# Shaping a nanobody against a SnoaL-like protein

The target is a SnoaL-like domain-containing protein, possibly represented here by just one domain. Its binding site spans a helix near the N-terminus, neighbouring strands and the C-terminal tail.

Target sequence: MGESENRAVIERLVQCLNDKRTEVMDDLFHEDAVMDWPQSGEQVIGAVNRRAIYGAFPGLPTITPRRMLSAGDLVTLEATLDYDGPVYRSVFIFELRDGRIARETAYWAEPFEAPDWRAAWVKVDPA

Starting nanobody: DVQLQASGGGSVQAGGSLRLSCVASQNLGDDYSMGWYRQVPGSQRERVALIWRSLTYYAGSVEGRFTISRDNAKNSIYLQMNNLKPEDSAVYYCRAVGDRGYWGQGTQVTVSS

Predicted complex (target, then binder):
Amino acid sequence: MGESENRAVIERLVQCLNDKRTEVMDDLFHEDAVMDWPQSGEQVIGAVNRRAIYGAFPGLPTITPRRMLSAGDLVTLEATLDYDGPVYRSVFIFELRDGRIARETAYWAEPFEAPDWRAAWVKVDPA
Amino acid sequence: DVQLQASGGGSVQAGGSLRLSCVASQNLGDDYSMGWYRQVPGSQRERVALIWRSLTYYAGSVEGRFTISRDNAKNSIYLQMNNLKPEDSAVYYCRAVGDRGYWGQGTQVTVSS
Repeated sequence: MGESENRAVIERLVQCLNDKRTEVMDDLFHEDAVMDWPQSGEQVIGAVNRRAIYGAFPGLPTITPRRMLSAGDLVTLEATLDYDGPVYRSVFIFELRDGRIARETAYWAEPFEAPDWRAAWVKVDPA
Repeated sequence: DVQLQASGGGSVQAGGSLRLSCVASQNLGDDYSMGWYRQVPGSQRERVALIWRSLTYYAGSVEGRFTISRDNAKNSIYLQMNNLKPEDSAVYYCRAVGDRGYWGQGTQVTVSS
């Protein structure tokens, strides 16, 4: 599939999550797709488990995309995920096959205050 | 360095309309997510609307009443606010996020009952 079509799949995924309409997200994934969460060592294998996880979410995040990059069947998305209290800087790595997500790897980083010791050499976002 | 200039705030009675504008000092492109946030004193800024590529998103409290749009030729985004309610009173900020993040200065919206 073309990179433009792969990016559109990820755009649609973000739309569904921001609209809180998880029931239509399964069309974006392969039946056997894996969601990989290296920080906890967990994998969500297949559509049955994926649907159960989305149905049980303790609150879907509000997603603000930061930057999306693609190369062939690989798409990465940096975003801020706001869980109505906890906020994370997240990175998603999507591997697509035939225009559907085959694997999603996700990381959630806690933000931290910029330390003073390097202030002279950095610019702080968001200003 | 990019500067964002927000304007269009003011006072209006409930049920009225306002249109906010935000002009960027340079073309940021479609890869930037651009949006409107609002803040009342003592609260965190709340995302009201976002435009990213061909997609738009709205807070539930404003959906159907507010419309975000973008005019790339003018490096601008807009927020059309219809059927305004007193709870929409806030300072409204525009934001652009991509490989860098930028905030505009706020514009006050006051809706009286």

Residues are numbered sequentially along each chain, without an antibody numbering scheme. All structures are computer predictions, and all outcomes are calculated from their interfaces rather than measured. Each variant is compared with the template, the best design so far.

## Arg100→Tyr

Binder Arg100, in CDR3, forms a salt bridge with target Asp125 but lies near the target's positive Lys123. What does an uncharged tyrosine do here?

Predicted binding is stronger, and this variant becomes the template. Tyr100 makes no steady contact, but the pose shifts, bringing CDR1 against target Arg7, Arg67 and Met68 while some framework contacts disappear. Relief of charge repulsion may contribute.

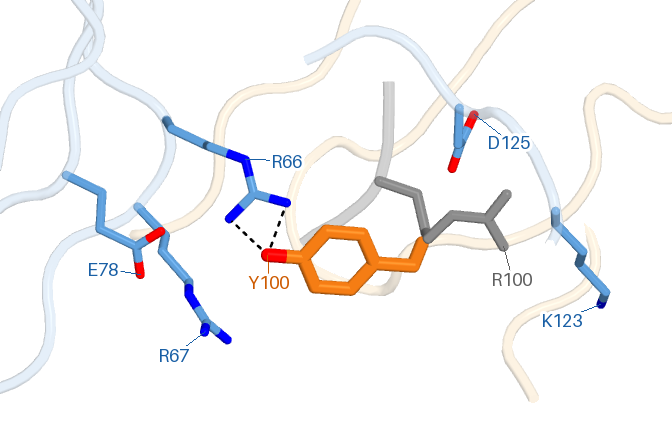
Arg100→Tyr near target Lys123 and Asp125, with the old side chain gray, the new one orange and target residues blue. Here and below, any dashes link polar atoms that lie close in one sampled model; only those that persist from model to model count as bonds in the text.

## Ser33→Thr/Gly98→Tyr

In the binder, CDR1's Ser33 hydrogen-bonds to the backbone of target Pro65 and Arg66, while CDR3's Gly98 grazes Arg66. Does added bulk help?

The pair is predicted to be neutral, so the template stays. Thr33 keeps the Pro65 bond and Tyr98 rests against target Arg67. However, the pose shifts and the recently gained CDR1 contacts vanish, perhaps cancelling any benefit.

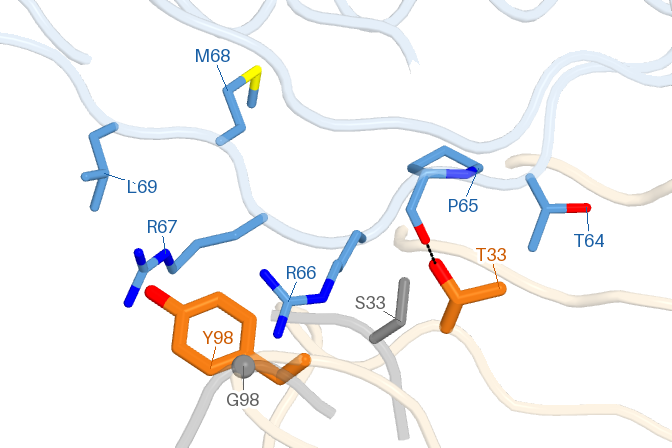
Ser33→Thr/Gly98→Tyr beside target Pro65, Arg66 and Arg67.

## Tyr57→Ser/Tyr102→Gln

Binder Tyr57, in CDR2, hydrogen-bonds to target Asn18 and the Ile63 backbone and lies along that strand. Binder Tyr102, in CDR3, touches target Lys123. What happens without both rings?

Predicted binding hardly changes, and the template is retained. Both new side chains make only glancing contact. New packing elsewhere, on target Leu69 and Pro126, may compensate.

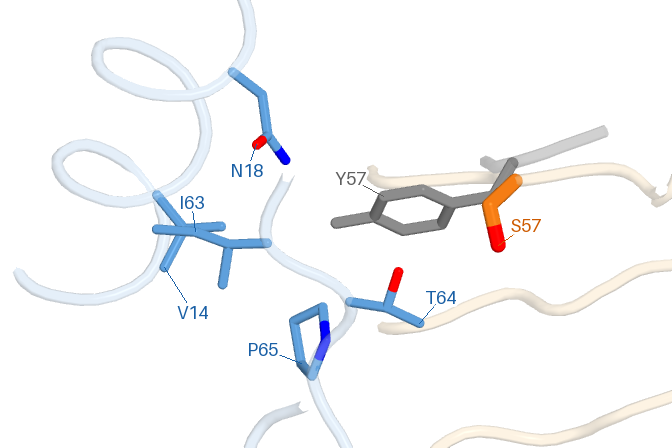
Tyr57→Ser with target Asn18 and Ile63 to Pro65.

## Leu55→Val/Asp99→Glu

The binder's CDR2 Leu55 sits against target Val14 and Gln15, while its CDR3 Asp99 has no stable partner. What comes of shortening one and lengthening the other?

The replacements are predicted to be beneficial, and both are kept. Val55 meets target Glu11 and Gln15, and the Glu99 backbone bonds to target Arg66. A shift in pose trades CDR1 contacts for contacts with target Thr62 and Thr64. The overall fit may be better, but neither replacement can be credited alone.

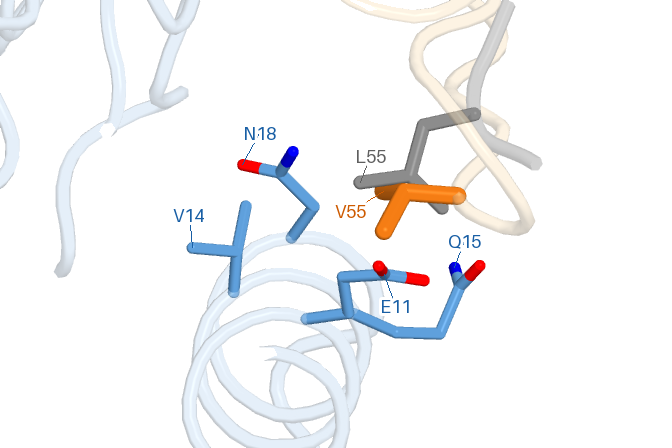
Leu55→Val against target Glu11, Val14 and Gln15.

## Ser54→Leu/Gly98→Ala

Binder Ser54, in CDR2, hydrogen-bonds to target Glu11, and binder Gly98 skims target Arg66. How do nonpolar side chains fare?

Predicted binding is weaker, and the variant is dropped. Leu54 cannot form the serine's side-chain bond, Ala98 adds little, and binder Arg47 loses its bond to target Thr64. Which change matters most is unclear.

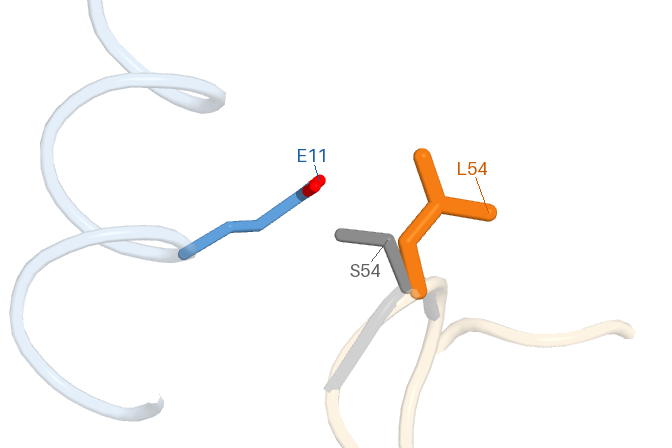
Ser54→Leu beside target Glu11.

## Ser33→Arg/Arg95→Trp

Both binder residues hold the target's backbone, Ser33 at Pro65 and CDR3's Arg95 at Pro126 and Ala127. Can bulkier residues take their places?

This pair is predicted to be severely deleterious and is discarded. No reliable pose emerges, so new contacts cannot be described. Crowding and lost backbone bonds are both plausible causes.

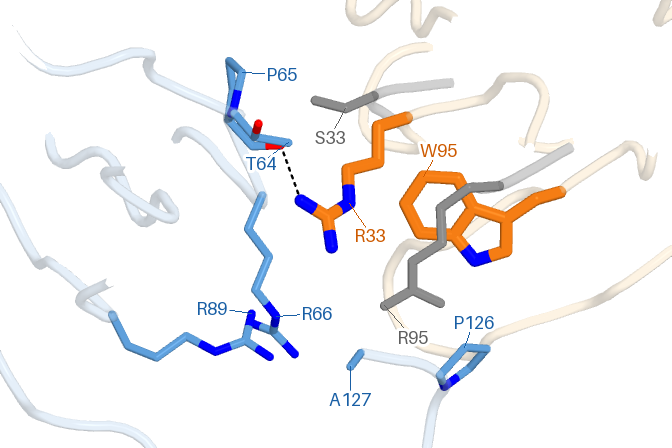
Ser33→Arg/Arg95→Trp with target Pro65, Pro126 and Ala127.

## Arg95→Ser/Gly98→Thr

Binder Arg95 reaches the end of the target's tail, whereas binder Gly98 scarcely meets target Arg66. What if both become small hydroxyl-bearing residues?

Predicted binding is far weaker, leaving the template in place. The Thr98 backbone bonds to Arg66, but Ser95 has no lasting contact, and binder Arg47 lets go of target Thr62 and Thr64. Serine is probably too short to hold the tail, though its effect is not isolated.

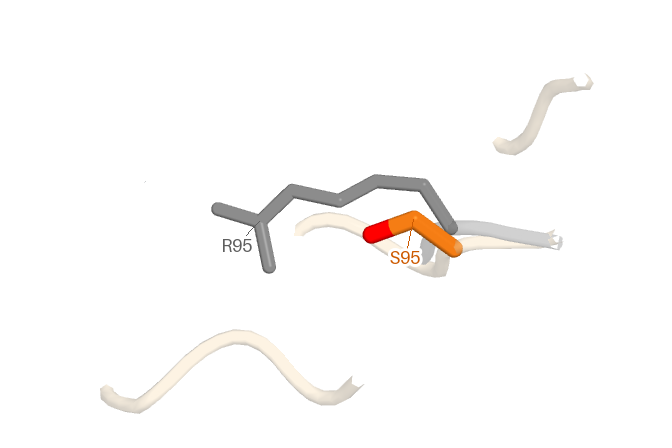
Arg95→Ser, with the old binder laid onto the new pose and no target residue near enough to draw.

## Tyr32→Trp/Ser33→Thr

In the binder's CDR1, Tyr32 has no steady target contact and Ser33 bonds to the backbone of target Pro65. What does enlarging each do?

Predicted binding strengthens, giving a new template. Thr33 preserves the bond and adds packing on target Thr64, plausibly through its extra methyl group. Trp32 finds no consistent partner, so any contribution from it is probably indirect. At the tail, binder Tyr100 gains contact with target Asp125, while binder Trp103 leaves target Ala127.

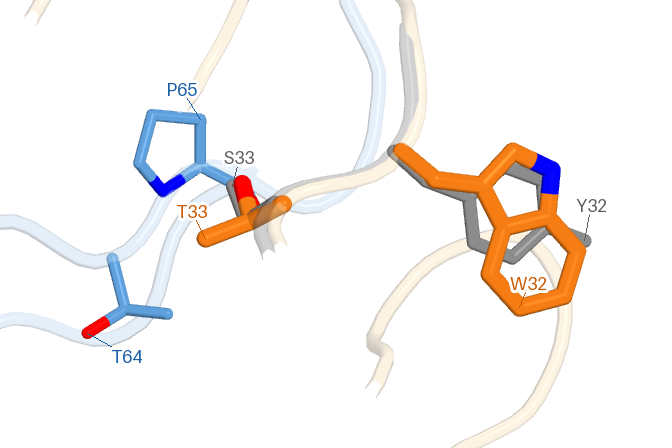
Tyr32→Trp/Ser33→Thr with target Thr64 and Pro65.

## Thr33→Leu

Binder Thr33 touches target Thr64 and bonds to the Pro65 backbone. Will a larger, purely hydrophobic side chain serve?

Leucine is predicted to be strongly deleterious, so threonine stays. The nanobody adopts a different pose, with Leu33 against target Thr62. This suggests that the position needs a compact hydrogen-bond donor.

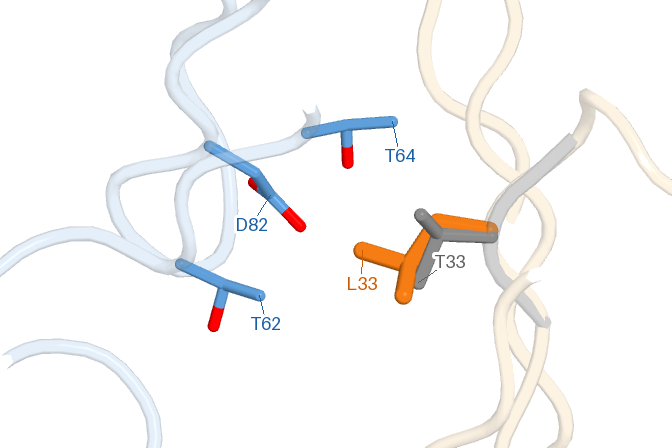
Thr33→Leu near target Thr62, Thr64 and Asp82, with the old binder laid onto the new pose.

## Leu50→Val/Tyr57→Leu

In the binder's CDR2, Leu50 leans on target Thr64, and Tyr57 now lies against target Asn18 and Thr62. What follows from trimming both?

The variant has weaker predicted binding and is set aside. Both new residues keep those partners, and Leu57 also reaches Thr64. Among other rearrangements, binder Arg47 loses its salt bridge to target Asp82, but new bonds form too, so the contacts offer no clear explanation.

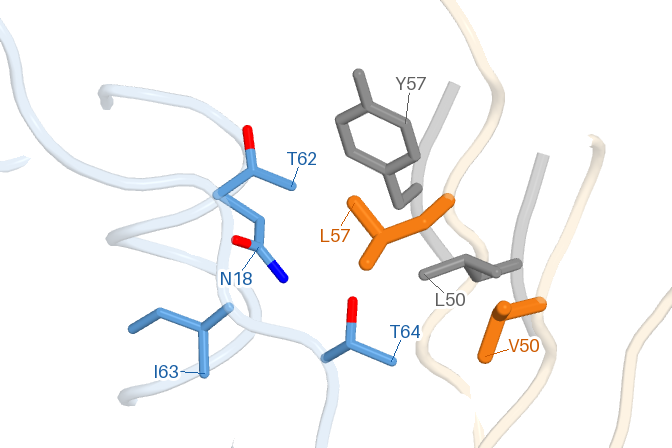
Leu50→Val/Tyr57→Leu with target Asn18, Thr62 and Thr64.

## Arg53→Glu/Val55→Ser

Binder Arg53, in CDR2, pairs with target Glu11 and touches Met68, yet sits near the target's positive Arg7. Binder Val55 covers target Glu11, Val14 and Gln15. How does a charge reversal with a polar neighbour fare?

Predicted binding falls sharply, and neither replacement is kept. Glu53 forms a salt bridge with Arg7, and Ser55 hydrogen-bonds to Glu11. These gains are probably outweighed by placing an acid against Glu11 and giving up nonpolar packing.

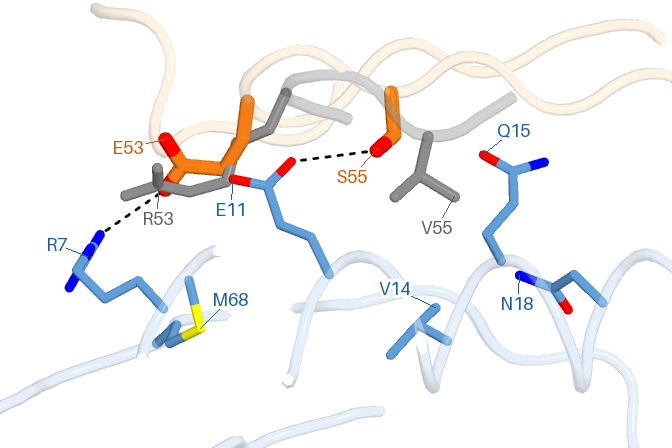
Arg53→Glu/Val55→Ser among target Arg7, Glu11, Val14 and Met68.

## Leu50→Tyr/Tyr100→His

Binder Leu50 contacts only target Thr64, while binder Tyr100 rests on target Lys123 and Asp125. What do tyrosine and histidine bring?

Together they are predicted to be beneficial, and both enter the template. Tyr50 lies along target Ile63, Thr64 and Pro65 and hydrogen-bonds to Asn18 and the Ile63 backbone. His100 bonds to Asp125, and binder Trp103 regains target Ala127. Rings with polar groups seem well suited to these partly polar surfaces.

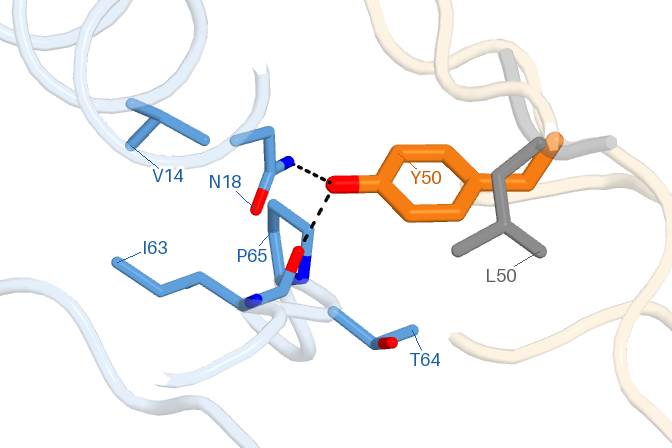
Leu50→Tyr with target Asn18 and Ile63 to Pro65.

## Glu99→Gln

Binder Glu99 bonds through its backbone to target Arg66. Does its charge matter?

The replacement is predicted to be neutral, and Glu99 remains. Gln99 keeps the bond and adds contact with target Arg67. A main-chain bond needs no side-chain charge, which may explain the tolerance.

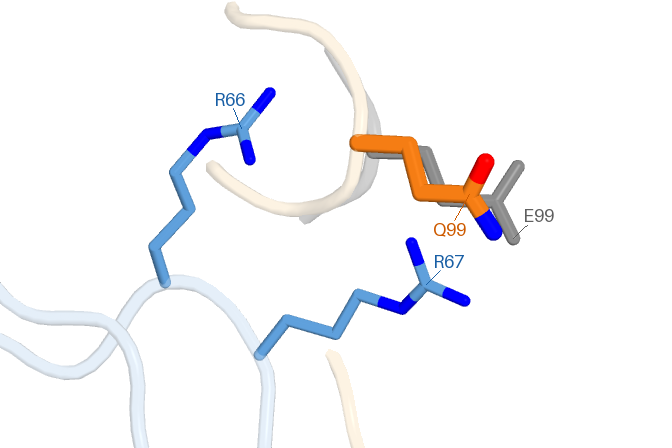
Glu99→Gln beside target Arg66 and Arg67.

## Tyr57→Val

Binder Tyr57 spans target Asn18 and Thr62. Is a short, branched side chain enough?

Predicted binding weakens, so tyrosine is retained. Val57 touches Asn18 but misses Thr62. Reach may matter in this pose, but it is not the whole story: leucine kept both contacts in a deleterious pair, and serine was tolerated in another pair on an earlier template.

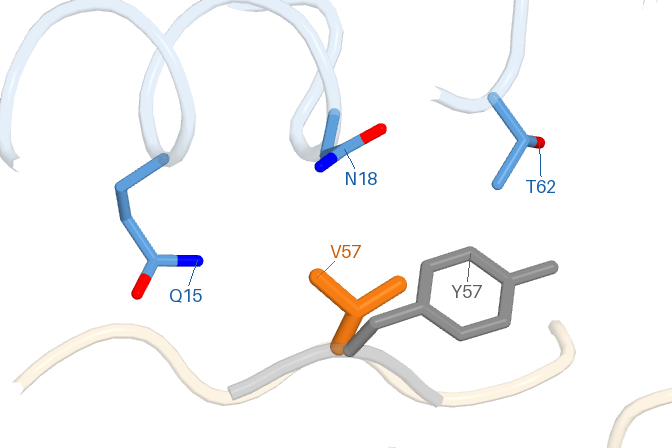
Tyr57→Val with target Gln15, Asn18 and Thr62.

## Tyr50→Leu

Binder Tyr50 links target Asn18 to the strand around Ile63. What happens if leucine returns while binder His100 stays?

The reversal is predicted to be deleterious and is not adopted. Leu50 touches only target Thr64, and both hydrogen bonds are gone. This isolates a contribution from tyrosine, probably through its hydroxyl and broad ring.

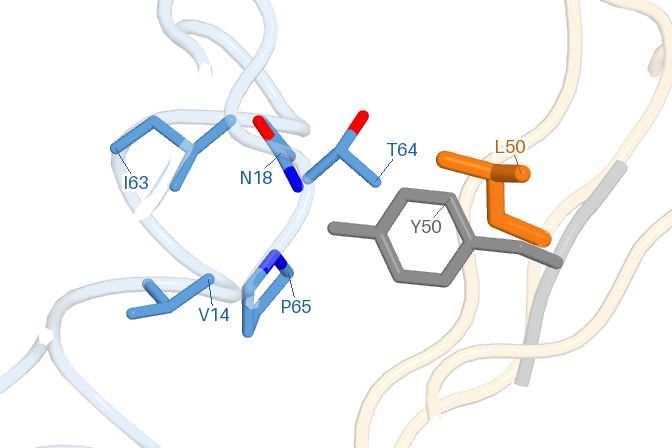
Tyr50→Leu near target Asn18, Ile63, Thr64 and Pro65.

## Ser54→Arg

Binder Ser54 bonds to target Glu11 through both side chain and backbone. Does a positive charge suit this spot?

Predicted binding is about the same, and the template stands. Arg54 merely brushes target Glu11 and Gln15, forming no salt bridge, while binder Gly98 gains a backbone bond to target Arg66. The serine's bonds appear dispensable, so their loss alone may not explain the Ser54→Leu/Gly98→Ala result.

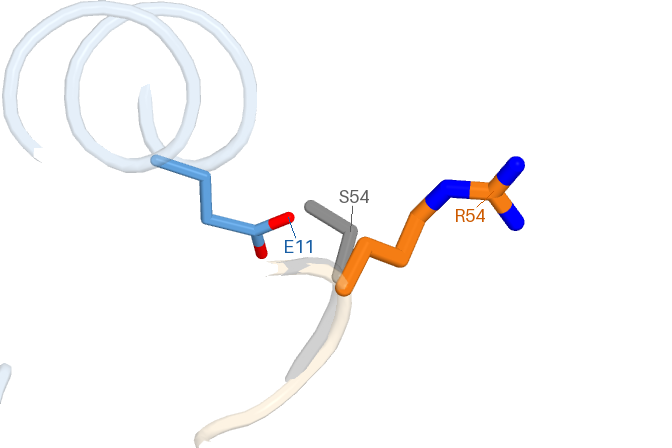
Ser54→Arg beside target Glu11.

## Tyr50→Leu/Val55→Ser

Binder Tyr50 bridges the target's helix and strand, and binder Val55 sits on target Glu11, Val14 and Gln15. What is the effect of replacing both?

Predicted binding is much weaker, and the variant is rejected. Leu50 again loses the tyrosine's bonds, while Ser55 bonds to Gln15 but leaves Glu11 and Val14. The drop exceeds that for Tyr50→Leu alone, suggesting that a hydrogen bond does not make up for valine's packing.

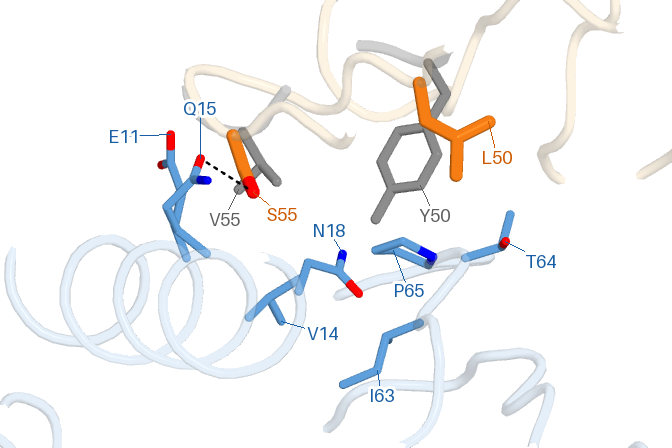
Tyr50→Leu/Val55→Ser with target Val14, Gln15, Asn18 and Thr64.

## What this target wants from a binder

The best design carries Tyr32→Trp/Ser33→Thr/Leu50→Tyr/Leu55→Val/Asp99→Glu/Arg100→His. Its predicted binding is far stronger than that of the starting nanobody, and its interface is modelled with confidence.

Final nanobody: DVQLQASGGGSVQAGGSLRLSCVASQNLGDDWTMGWYRQVPGSQRERVAYIWRSVTYYAGSVEGRFTISRDNAKNSIYLQMNNLKPEDSAVYYCRAVGEHGYWGQGTQVTVSS

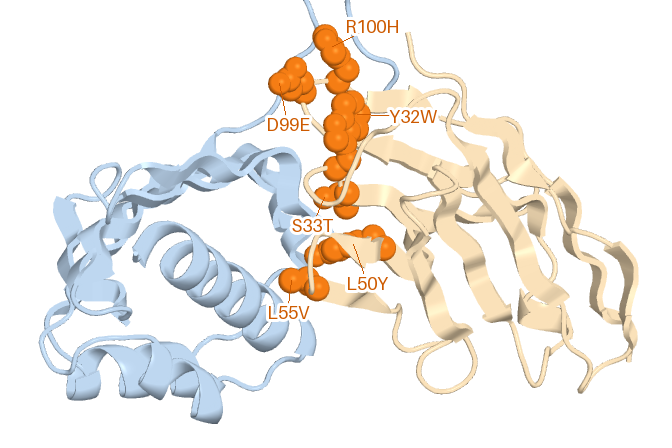
The final complex, with the target pale blue, the binder pale orange and side chains that differ from the start as orange spheres.

The predictions favor an interface centred on the binder's CDR2. Tyr50 supplies a ring and hydroxyl between helix and strand, Val55 gives compact nonpolar packing, and Tyr57 spans target Asn18 and Thr62. Binder Arg53 offers a positive charge to target Glu11. Binder Trp52, never varied, covers the target's hydrophobic Val14, Pro65, Met68 and Leu77.

In CDR1, a small hydroxyl-bearing residue at position 33 suits the target's exposed backbone. In CDR3, the models favor keeping Arg95 and placing an uncharged polar ring at position 100, near the target's tail. Binder positions 54 and 99 allow some variation.

The predictions argue against bulk at binder position 33, serine at 55 and aliphatic residues at 50 or 57. An acid at 53 and the loss of Arg95 also look unfavorable, although both were tested only alongside other replacements.